# Substitutions in a minibinder against Streptomyces peptidase M23

The target, peptidase M23 from Streptomyces: MKRKLTLVAAATVVMGAFVTPSAHANTGFENQMSPEACQKSQAASDFKYAIYYNSNYGGAYRNIGYSVWDFADERIGGAPQGGTQPLKFCHGGNGNLQGIKNNAASVKNKHSTYYAVTYYNSGYKGSADWSSPRSQTNLSVTKNENASFAWQTL

The starting minibinder, 63 residues in three helices: SDEDYLRFILDVIKTMDADPELKAAWLAAFDEYGPSRDPEALSRELARILDEINERHEAEAAR

The predicted pose of the binder on its target:
């Protein structure tokens, strides 16, 4: 019975289990519209990738939870007829509200196990900067040439 | 802040190139929830609307 209290905390995660089979829910919606993206600070957000306008994790940034096929064209409408919207830096700091594509200089990866990979071309292609789990990286080959991002394993 | 989040969301809704039905429904939800300054409630309602519209479009395409 006291396991019920623990399960209530775990079953309070219940939202995910109860909510919808829309677990295929649009990851672009989450990257754009979730409070995790721009309402929460980098430290507080559940989104594990943060991309910054300036080197050394300075300037405006955005928290991003899911892979981004193209920073300029994040799909946020539903299939089959959803729309797209550029991902922009969050409000505040140098670069605030500017488009992220080809305009970023550093990233933080607070994921405990996955590499965060920033790519030169859209579609997870081209030269890339790899950020190890729980690390931070000044972009080099993708500095101001960042087009996509994906989670990867080695 | 909540204000920064709400302002950002409104800008996305206004500027996105997407289904006019979706944009209209999202603007209506923003008008309802924005004054309450409850970002989590707004985010949930926007997601619900997106899922509803997607499900209807998928059902129509399957016919």
């Amino acid at each position: 019975m006291k396991r019920k209290l623990t399960l209530v905390a775990a079953a309070t995660v219940v939202m995910g289990a109860f909510v919808t089979p829309s677990a295929h829910a649009n990851t672009g919606f989450e990257n754009q519209m979730s409070p995790e993206a721009c309402q929460k600070s980098q430290a507080a957000s559940d989104f594990k990738y943060a991309i910054y306008y300036n080197s050394n994790y300075g300037g405006a940034y955005r928290n991003i939870g899911y892979s981004v096929w193209d920073f300029a064209d994040e799909r946020i409408g539903g299939a089959p007829q959803g729309g797209t919207q550029p991902l922009k830096f969050c409000h505040g700091g140098n670069g605030n509200l500017q488009g992220i594509k080809n305009n970023a200089a550093s990233v933080k990866n607070k994921h405990s196990t996955y590499y965060a990979v920033t790519y030169y071309n859209s579609g997870y292609k081209g030269s890339a900067d790899w950020s190890s789990p729980r690390s931070q990286t000044n972009l080099s080959v993708t500095k101001n040439e960042n087009a996509s991002f994906a989670w990867q394993t080695l | 802040s909540d204000e920064d989040y709400l302002r950002f969301i409104l800008d996305v809704i206004k500027t996105m190139d997407a289904d006019p039905e979706l944009k209209a429904a999202w603007l209506a939800a923003f008008d309802e929830y924005g004054p309450s300054r409850d970002p989590e409630a707004l985010s949930r309602e926007l997601a619900r609307i997106l899922d509803e519209i997607n499900e209807r479009h998928e059902a129509e395409a399957a016919r």

The site centres on a hydrophobic patch formed by the target's Phe29, Met33 and Pro35. Binder helix 1 lays Tyr5, Ile9 and Val12 against it, helix 2 adds Trp26, and helix 3 brings Pro39, Leu46, Ala47 and Leu50. Around it, helix 1 makes polar contacts with target Gln39, Gln85 and Lys88, while the end of helix 3 follows the target loop from Gly77 to Pro80.

All structures here, and all effects on binding, are computed rather than measured.

## Variant 1

With Phe8→Tyr/Ile13→Trp/Leu50→Val in place, predicted binding is far weaker than for the starting design. Phe8 originally rests against target Cys38, Arg62 and Leu97, Leu50 covers target Phe29 and Gly77, and Ile13 grazes target Met33. The variant cannot be placed reliably, so crowding along helix 1 and thinner packing on helix 3 are only possible explanations.

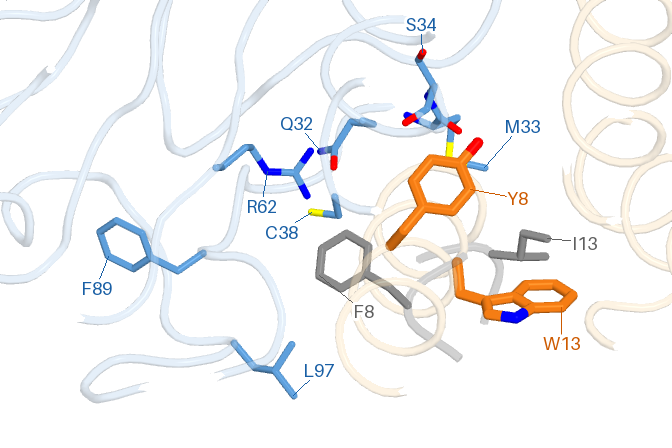
Phe8→Tyr/Ile13→Trp laid onto the earlier pose near target Met33, Cys38 and Arg62, with old side chains gray, new ones orange and target residues blue. In every panel, a dashed line is a polar contact in that particular model; some don't hold up in repeat predictions, and the text doesn't count them.

## Variant 2

Ile53→Ser/His57→Leu, modelled against the target, gives a large gain in affinity. Ile53 has no steady partner, whereas serine hydrogen-bonds to target Gln81. Leu57 keeps histidine's contact with target Pro80 and also reaches that glutamine, and Ser1 gains a backbone hydrogen bond to target Gln39. Helix 3 probably fits the loop better, though neither substitution can take sole credit. This becomes the best design so far.

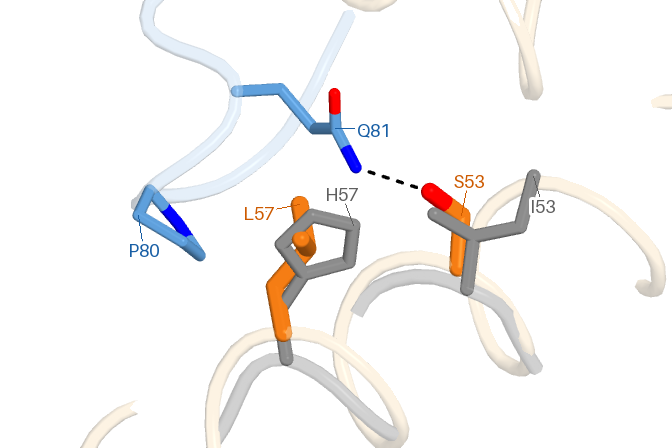
Ile53→Ser/His57→Leu beside target Pro80 and Gln81, with the old binder laid onto the new pose.

## Variant 3

Compared with the best design so far, the binder carrying Pro39→Tyr/Glu58→Val shows a large predicted loss of affinity. Tyrosine keeps proline's contacts with target Pro35 and Gln39, and position 58 gives up only a glancing touch. Elsewhere, Ser1 loses its backbone bond, Met16 leaves target Ile76 and Glu40 leaves target Pro35, suggesting that the binder sits differently.

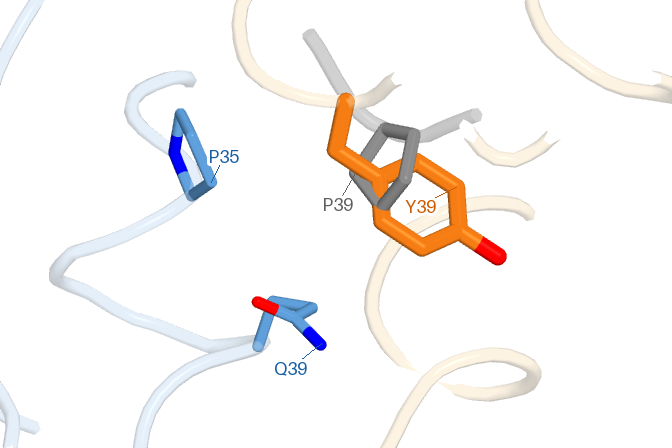
Pro39→Tyr beside target Pro35 and Gln39.

## Variant 4

Should Tyr5→Met/Glu40→Phe/Leu50→Phe be adopted, the target is expected to be held far more weakly. Tyr5 hydrogen-bonds to the backbone of target Met33 and lies against target Pro35, Cys38 and Gln39. Methionine offers neither ring nor hydroxyl, but without a trustworthy pose, the two bulky phenylalanines are equally suspect.

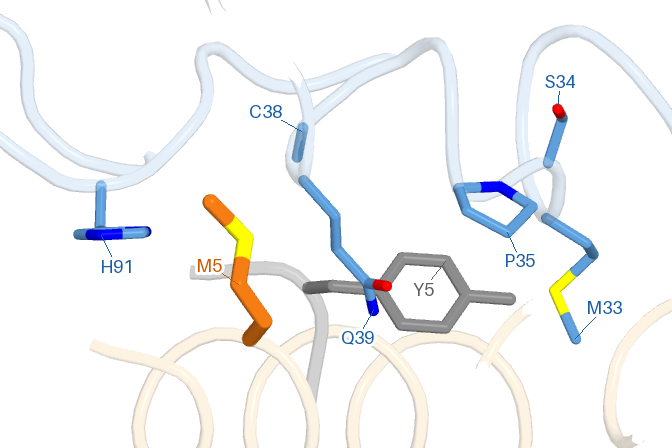
Tyr5→Met among target Met33, Pro35, Cys38 and Gln39.

## Variant 5

Arg7→Thr/Ile9→Arg/Pro39→Met is flagged computationally for a possible large loss of affinity. The original residues touch target Leu97, Met33 and Pro35 respectively, and no convincing complex emerges with their replacements. Arginine at position 9 would bring a charge into the hydrophobic patch, plausibly at considerable cost.

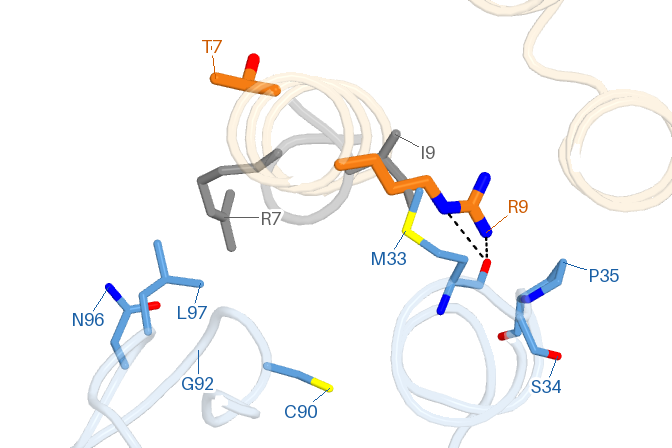
Arg7→Thr/Ile9→Arg near target Met33, Pro35 and Leu97.

## Variant 6

With Ser1→Thr/Arg7→Tyr/Leu22→Ser, the binder likely ranks far below the best design so far in predicted affinity. Thr1 preserves the backbone bond to target Gln39, Tyr7 loses arginine's contact with target Leu97, and Ser22 trades packing against target Gln81 for a hydrogen bond. These modest changes hardly explain so large a drop.

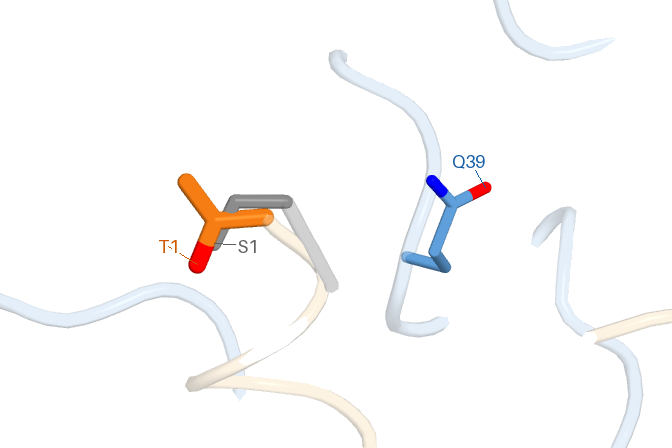
Ser1→Thr beside target Gln39.

## Variant 7

With Val12→Tyr/Ala47→Met in place, computed binding is far weaker. Val12 sits against target Met33 and Ala47 against target Phe29. Both replacements are much larger and the variant finds no dependable pose, so at least one position probably lacks room.

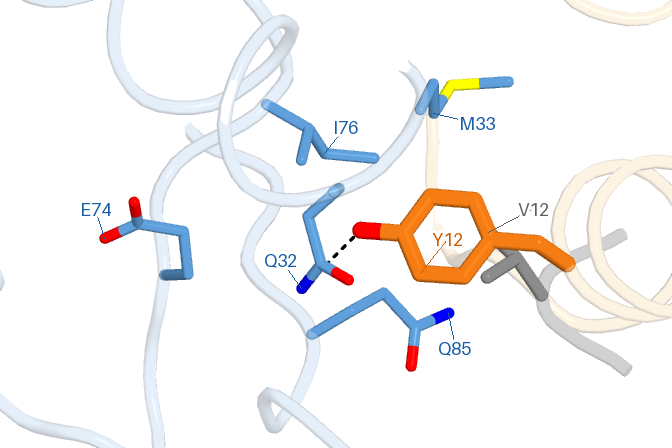
Val12→Tyr near target Gln32, Met33, Ile76 and Gln85.

## Variant 8

Ser1→Ile/Thr15→Tyr/Glu40→Asn, modelled against the target, gives a large loss in affinity. Ser1 and Thr15 hydrogen-bond to target Gln39 and Gln85 respectively, while Glu40 touches target Pro35. Asparagine should ease repulsion from target Glu36, but any benefit appears outweighed. The new pose is too uncertain to show why.

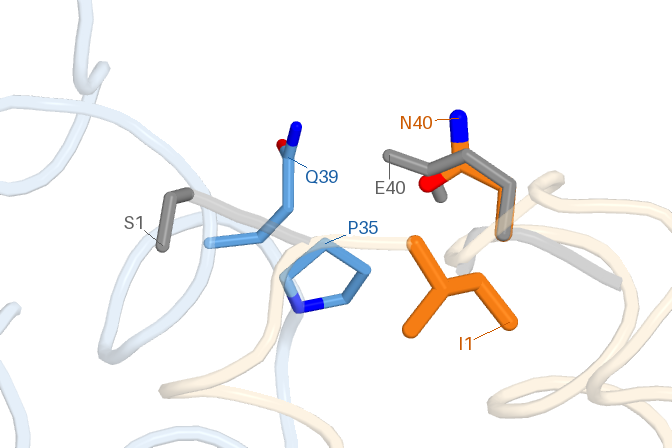
Ser1→Ile/Glu40→Asn laid onto the earlier pose beside target Pro35 and Gln39.

## Variant 9

Relative to the best design so far, the binder carrying Tyr5→Ser/Asn54→Glu shows a large predicted loss of affinity. Serine merely brushes target Gln39, giving up tyrosine's broad packing and hydrogen bonds, and Ser1, Arg7 and Phe8 also lose contacts. Glu54 gains a bond to the backbone of target Gly78, apparently too little to offset a loosened helix 1.

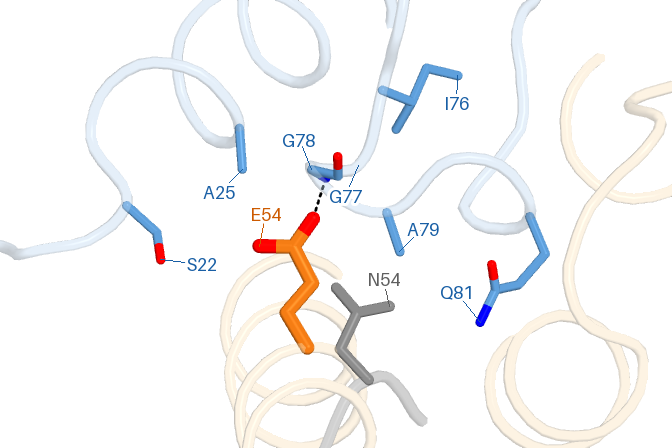
Asn54→Glu beside target Ile76, Gly77 and Gly78.

## Variant 10

Should Ser1→Met/Thr15→Ser/Asp31→Ala be adopted, the expected grip on the target is far weaker. Ser15 retains the bond to target Gln85, and position 31 has no steady partner either way. Both Met1 and Asp2, however, lack the earlier bonds to target Gln39, which points to trouble at the binder's N-terminus.

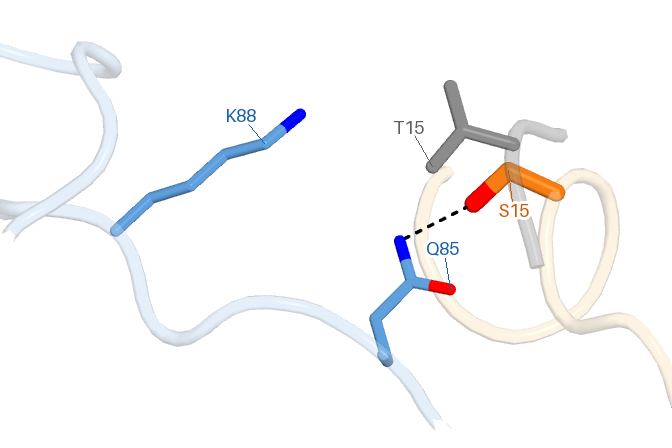
Thr15→Ser near target Gln85 and Lys88.

## Variant 11

For Ser1→Gln/Val12→Met/Met16→Asn, the prediction flags a possible large affinity loss. Met12 and Asn16 touch more of the target than their predecessors, and Glu40 gains a salt bridge to target Lys40. Yet position 1 releases target Gln39 and Asp11 loses its salt bridge to target Lys88, so the added contacts seem a poor exchange.

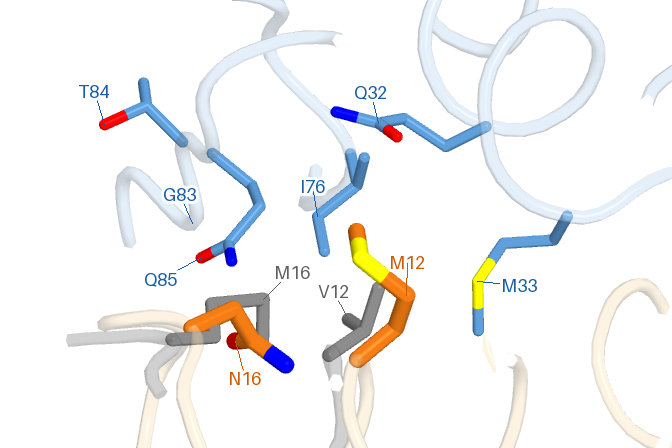
Val12→Met/Met16→Asn among target Gln32, Met33, Ile76 and Gln85.

## Variant 12

With Arg7→Ala/Phe8→Glu/Ser53→Ile, the design is predicted to rank below the best so far as a binder. Ala7 and Ile53 give up contacts with target Leu97 and Gln81 respectively. Glu8 hydrogen-bonds to the backbone of target His91 but abandons phenylalanine's packing against target Gln32 and Arg62. A carboxylate may be uncomfortable beside target Cys38 and Cys90.

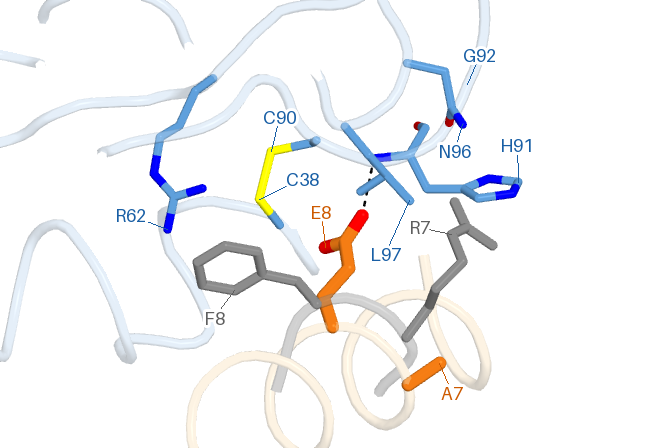
Arg7→Ala/Phe8→Glu near target Cys38, Arg62, Cys90, His91 and Leu97.

## Variant 13

With Asp4→Tyr/Thr15→Gln in place, predicted binding is weaker. Asp4's hydrogen bond to the backbone of target Gly92 and Thr15's to target Gln85 both give way to simple packing. The shorter polar side chains may fit better, even though the variant gains polar contacts through Asp19 and Glu40.

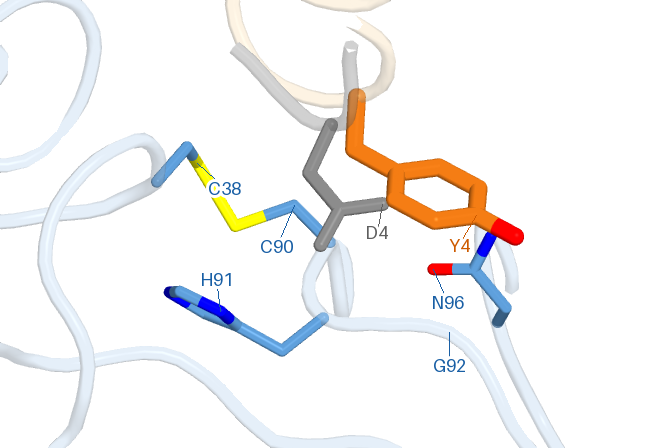
Asp4→Tyr beside target His91, Gly92 and Asn96.

## Variant 14

Tyr5→Thr/Leu46→Trp/Ser53→Tyr comes out with a large computed loss in affinity. No reliable pose is found. Threonine is probably too short to reproduce Tyr5's contacts, tryptophan may crowd target Phe29, and Tyr53 may forfeit the bond to target Gln81.

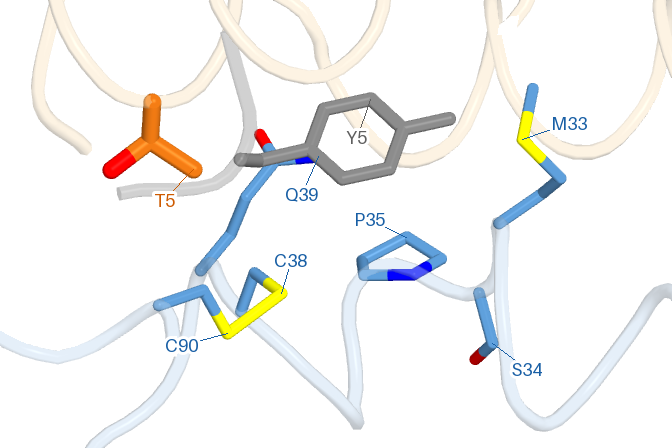
Tyr5→Thr among target Met33, Pro35, Cys38 and Gln39.

## Variant 15

Compared with the best design so far, the binder carrying Arg7→Val/Phe8→Met/Asp51→Glu shows a predicted gain in affinity. Position 7 switches from target Leu97 to His91. Met8 keeps target Gln32 and Cys38 as partners, and exchanges target Arg62 and Cys90 for Met33, so a flexible hydrophobic chain may reach the central patch more easily. Position 51 makes no steady contact before or after. All three substitutions are carried forward.

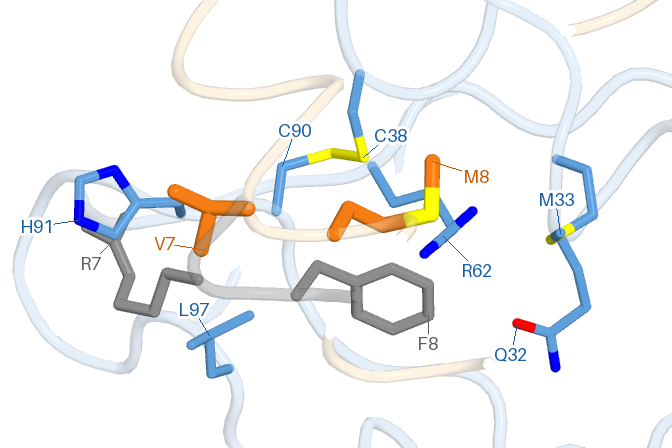
Arg7→Val/Phe8→Met near target Gln32, Met33, Cys38 and His91.

## Variant 16

Should Ala41→Arg/Ser53→Ile/Leu57→Phe be adopted, the target is expected to be held more tightly. By now Ser53 only grazes target Gly78, as does isoleucine, so there is no hydrogen bond left to lose. Leu57 touches that glycine alone, whereas Phe57 also covers target Pro80, and aromatic rings often pack well on proline. Position 41 has no steady partner. Contacts shift elsewhere too, with Thr15 releasing target Gln85, so the ring's share is uncertain. This becomes the best design so far.

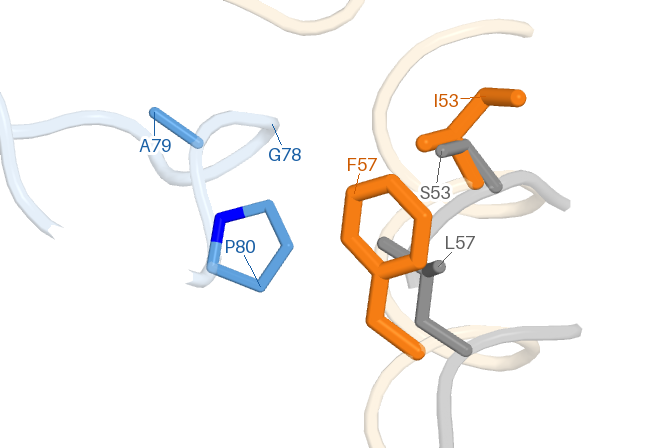
Ser53→Ile/Leu57→Phe beside target Gly78, Ala79 and Pro80.

## Variant 17

Val7→Ala/Leu22→Phe/Glu51→Gln is flagged for a possible large loss in computed affinity. In the current best design, Val7 skims target Leu97, Leu22 rests on target Gly78 and Glu51 hydrogen-bonds to target Ser22. Phenylalanine might crowd the glycine loop, but there is no reliable pose to confirm it.

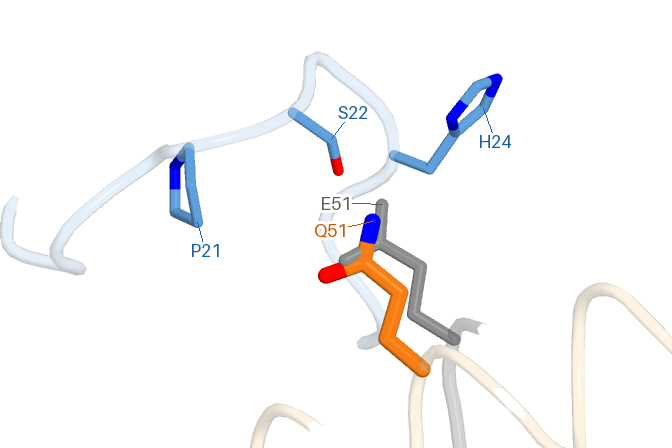
Glu51→Gln laid onto the earlier pose near target Pro21, Ser22 and His24.

## Variant 18

With Ser1→Gly/Asp17→Leu/Glu40→Asp, the binder likely falls far below the best design so far in predicted affinity. Asp17 hydrogen-bonds to the backbone of target Thr84, which a leucine side chain cannot do. Glycine may loosen the N-terminus, and Asp40 keeps the negative charge near target Glu36. With the pose unresolved, these explanations remain tentative.

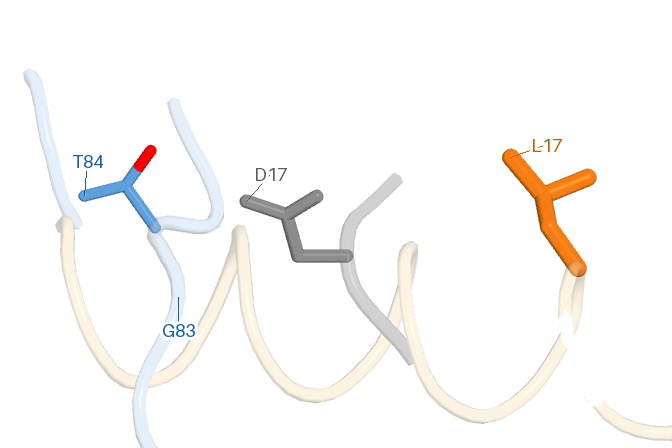
Asp17→Leu laid onto the earlier pose beside target Gly83 and Thr84.

## The final design and what the target wants

The best design overall is variant 16: SDEDYLVMILDVIKTMDADPELKAAWLAAFDEYGPSRDPERLSRELARILEEINERFEAEAAR

It differs from the start by Arg7→Val/Phe8→Met/Ala41→Arg/Asp51→Glu/His57→Phe and is predicted to bind far better, with a confidently modelled interface.

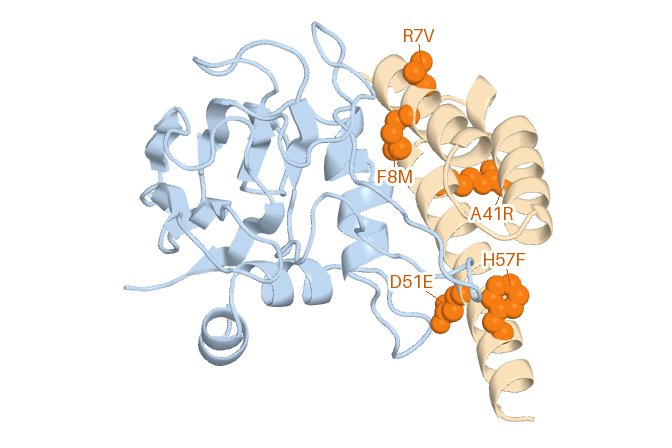
The final complex, with the target pale blue, the binder pale orange and side chains that differ from the start as orange spheres.

The predictions favor a snug hydrophobic cover over target Phe29 and Met33, supplied by binder Ile9, Val12, Trp26, Leu46, Ala47 and Leu50. They favor tyrosine at binder position 5 for both packing and hydrogen bonding, a flexible hydrophobic residue at 8, and an aromatic ring at 57 against target Pro80. At the rim, they favor short polar residues: Ser1 and Asp2 at target Gln39, Asp11 and Thr15 at target Lys88, and Asp17 at target Thr84.

Because every variant combines substitutions, these preferences are inferences. On that footing, the predictions argue against replacing binder Ser1 or Tyr5, placing charge at 8 or 9, and adding bulk at 12, 39, 46, 47 or 50.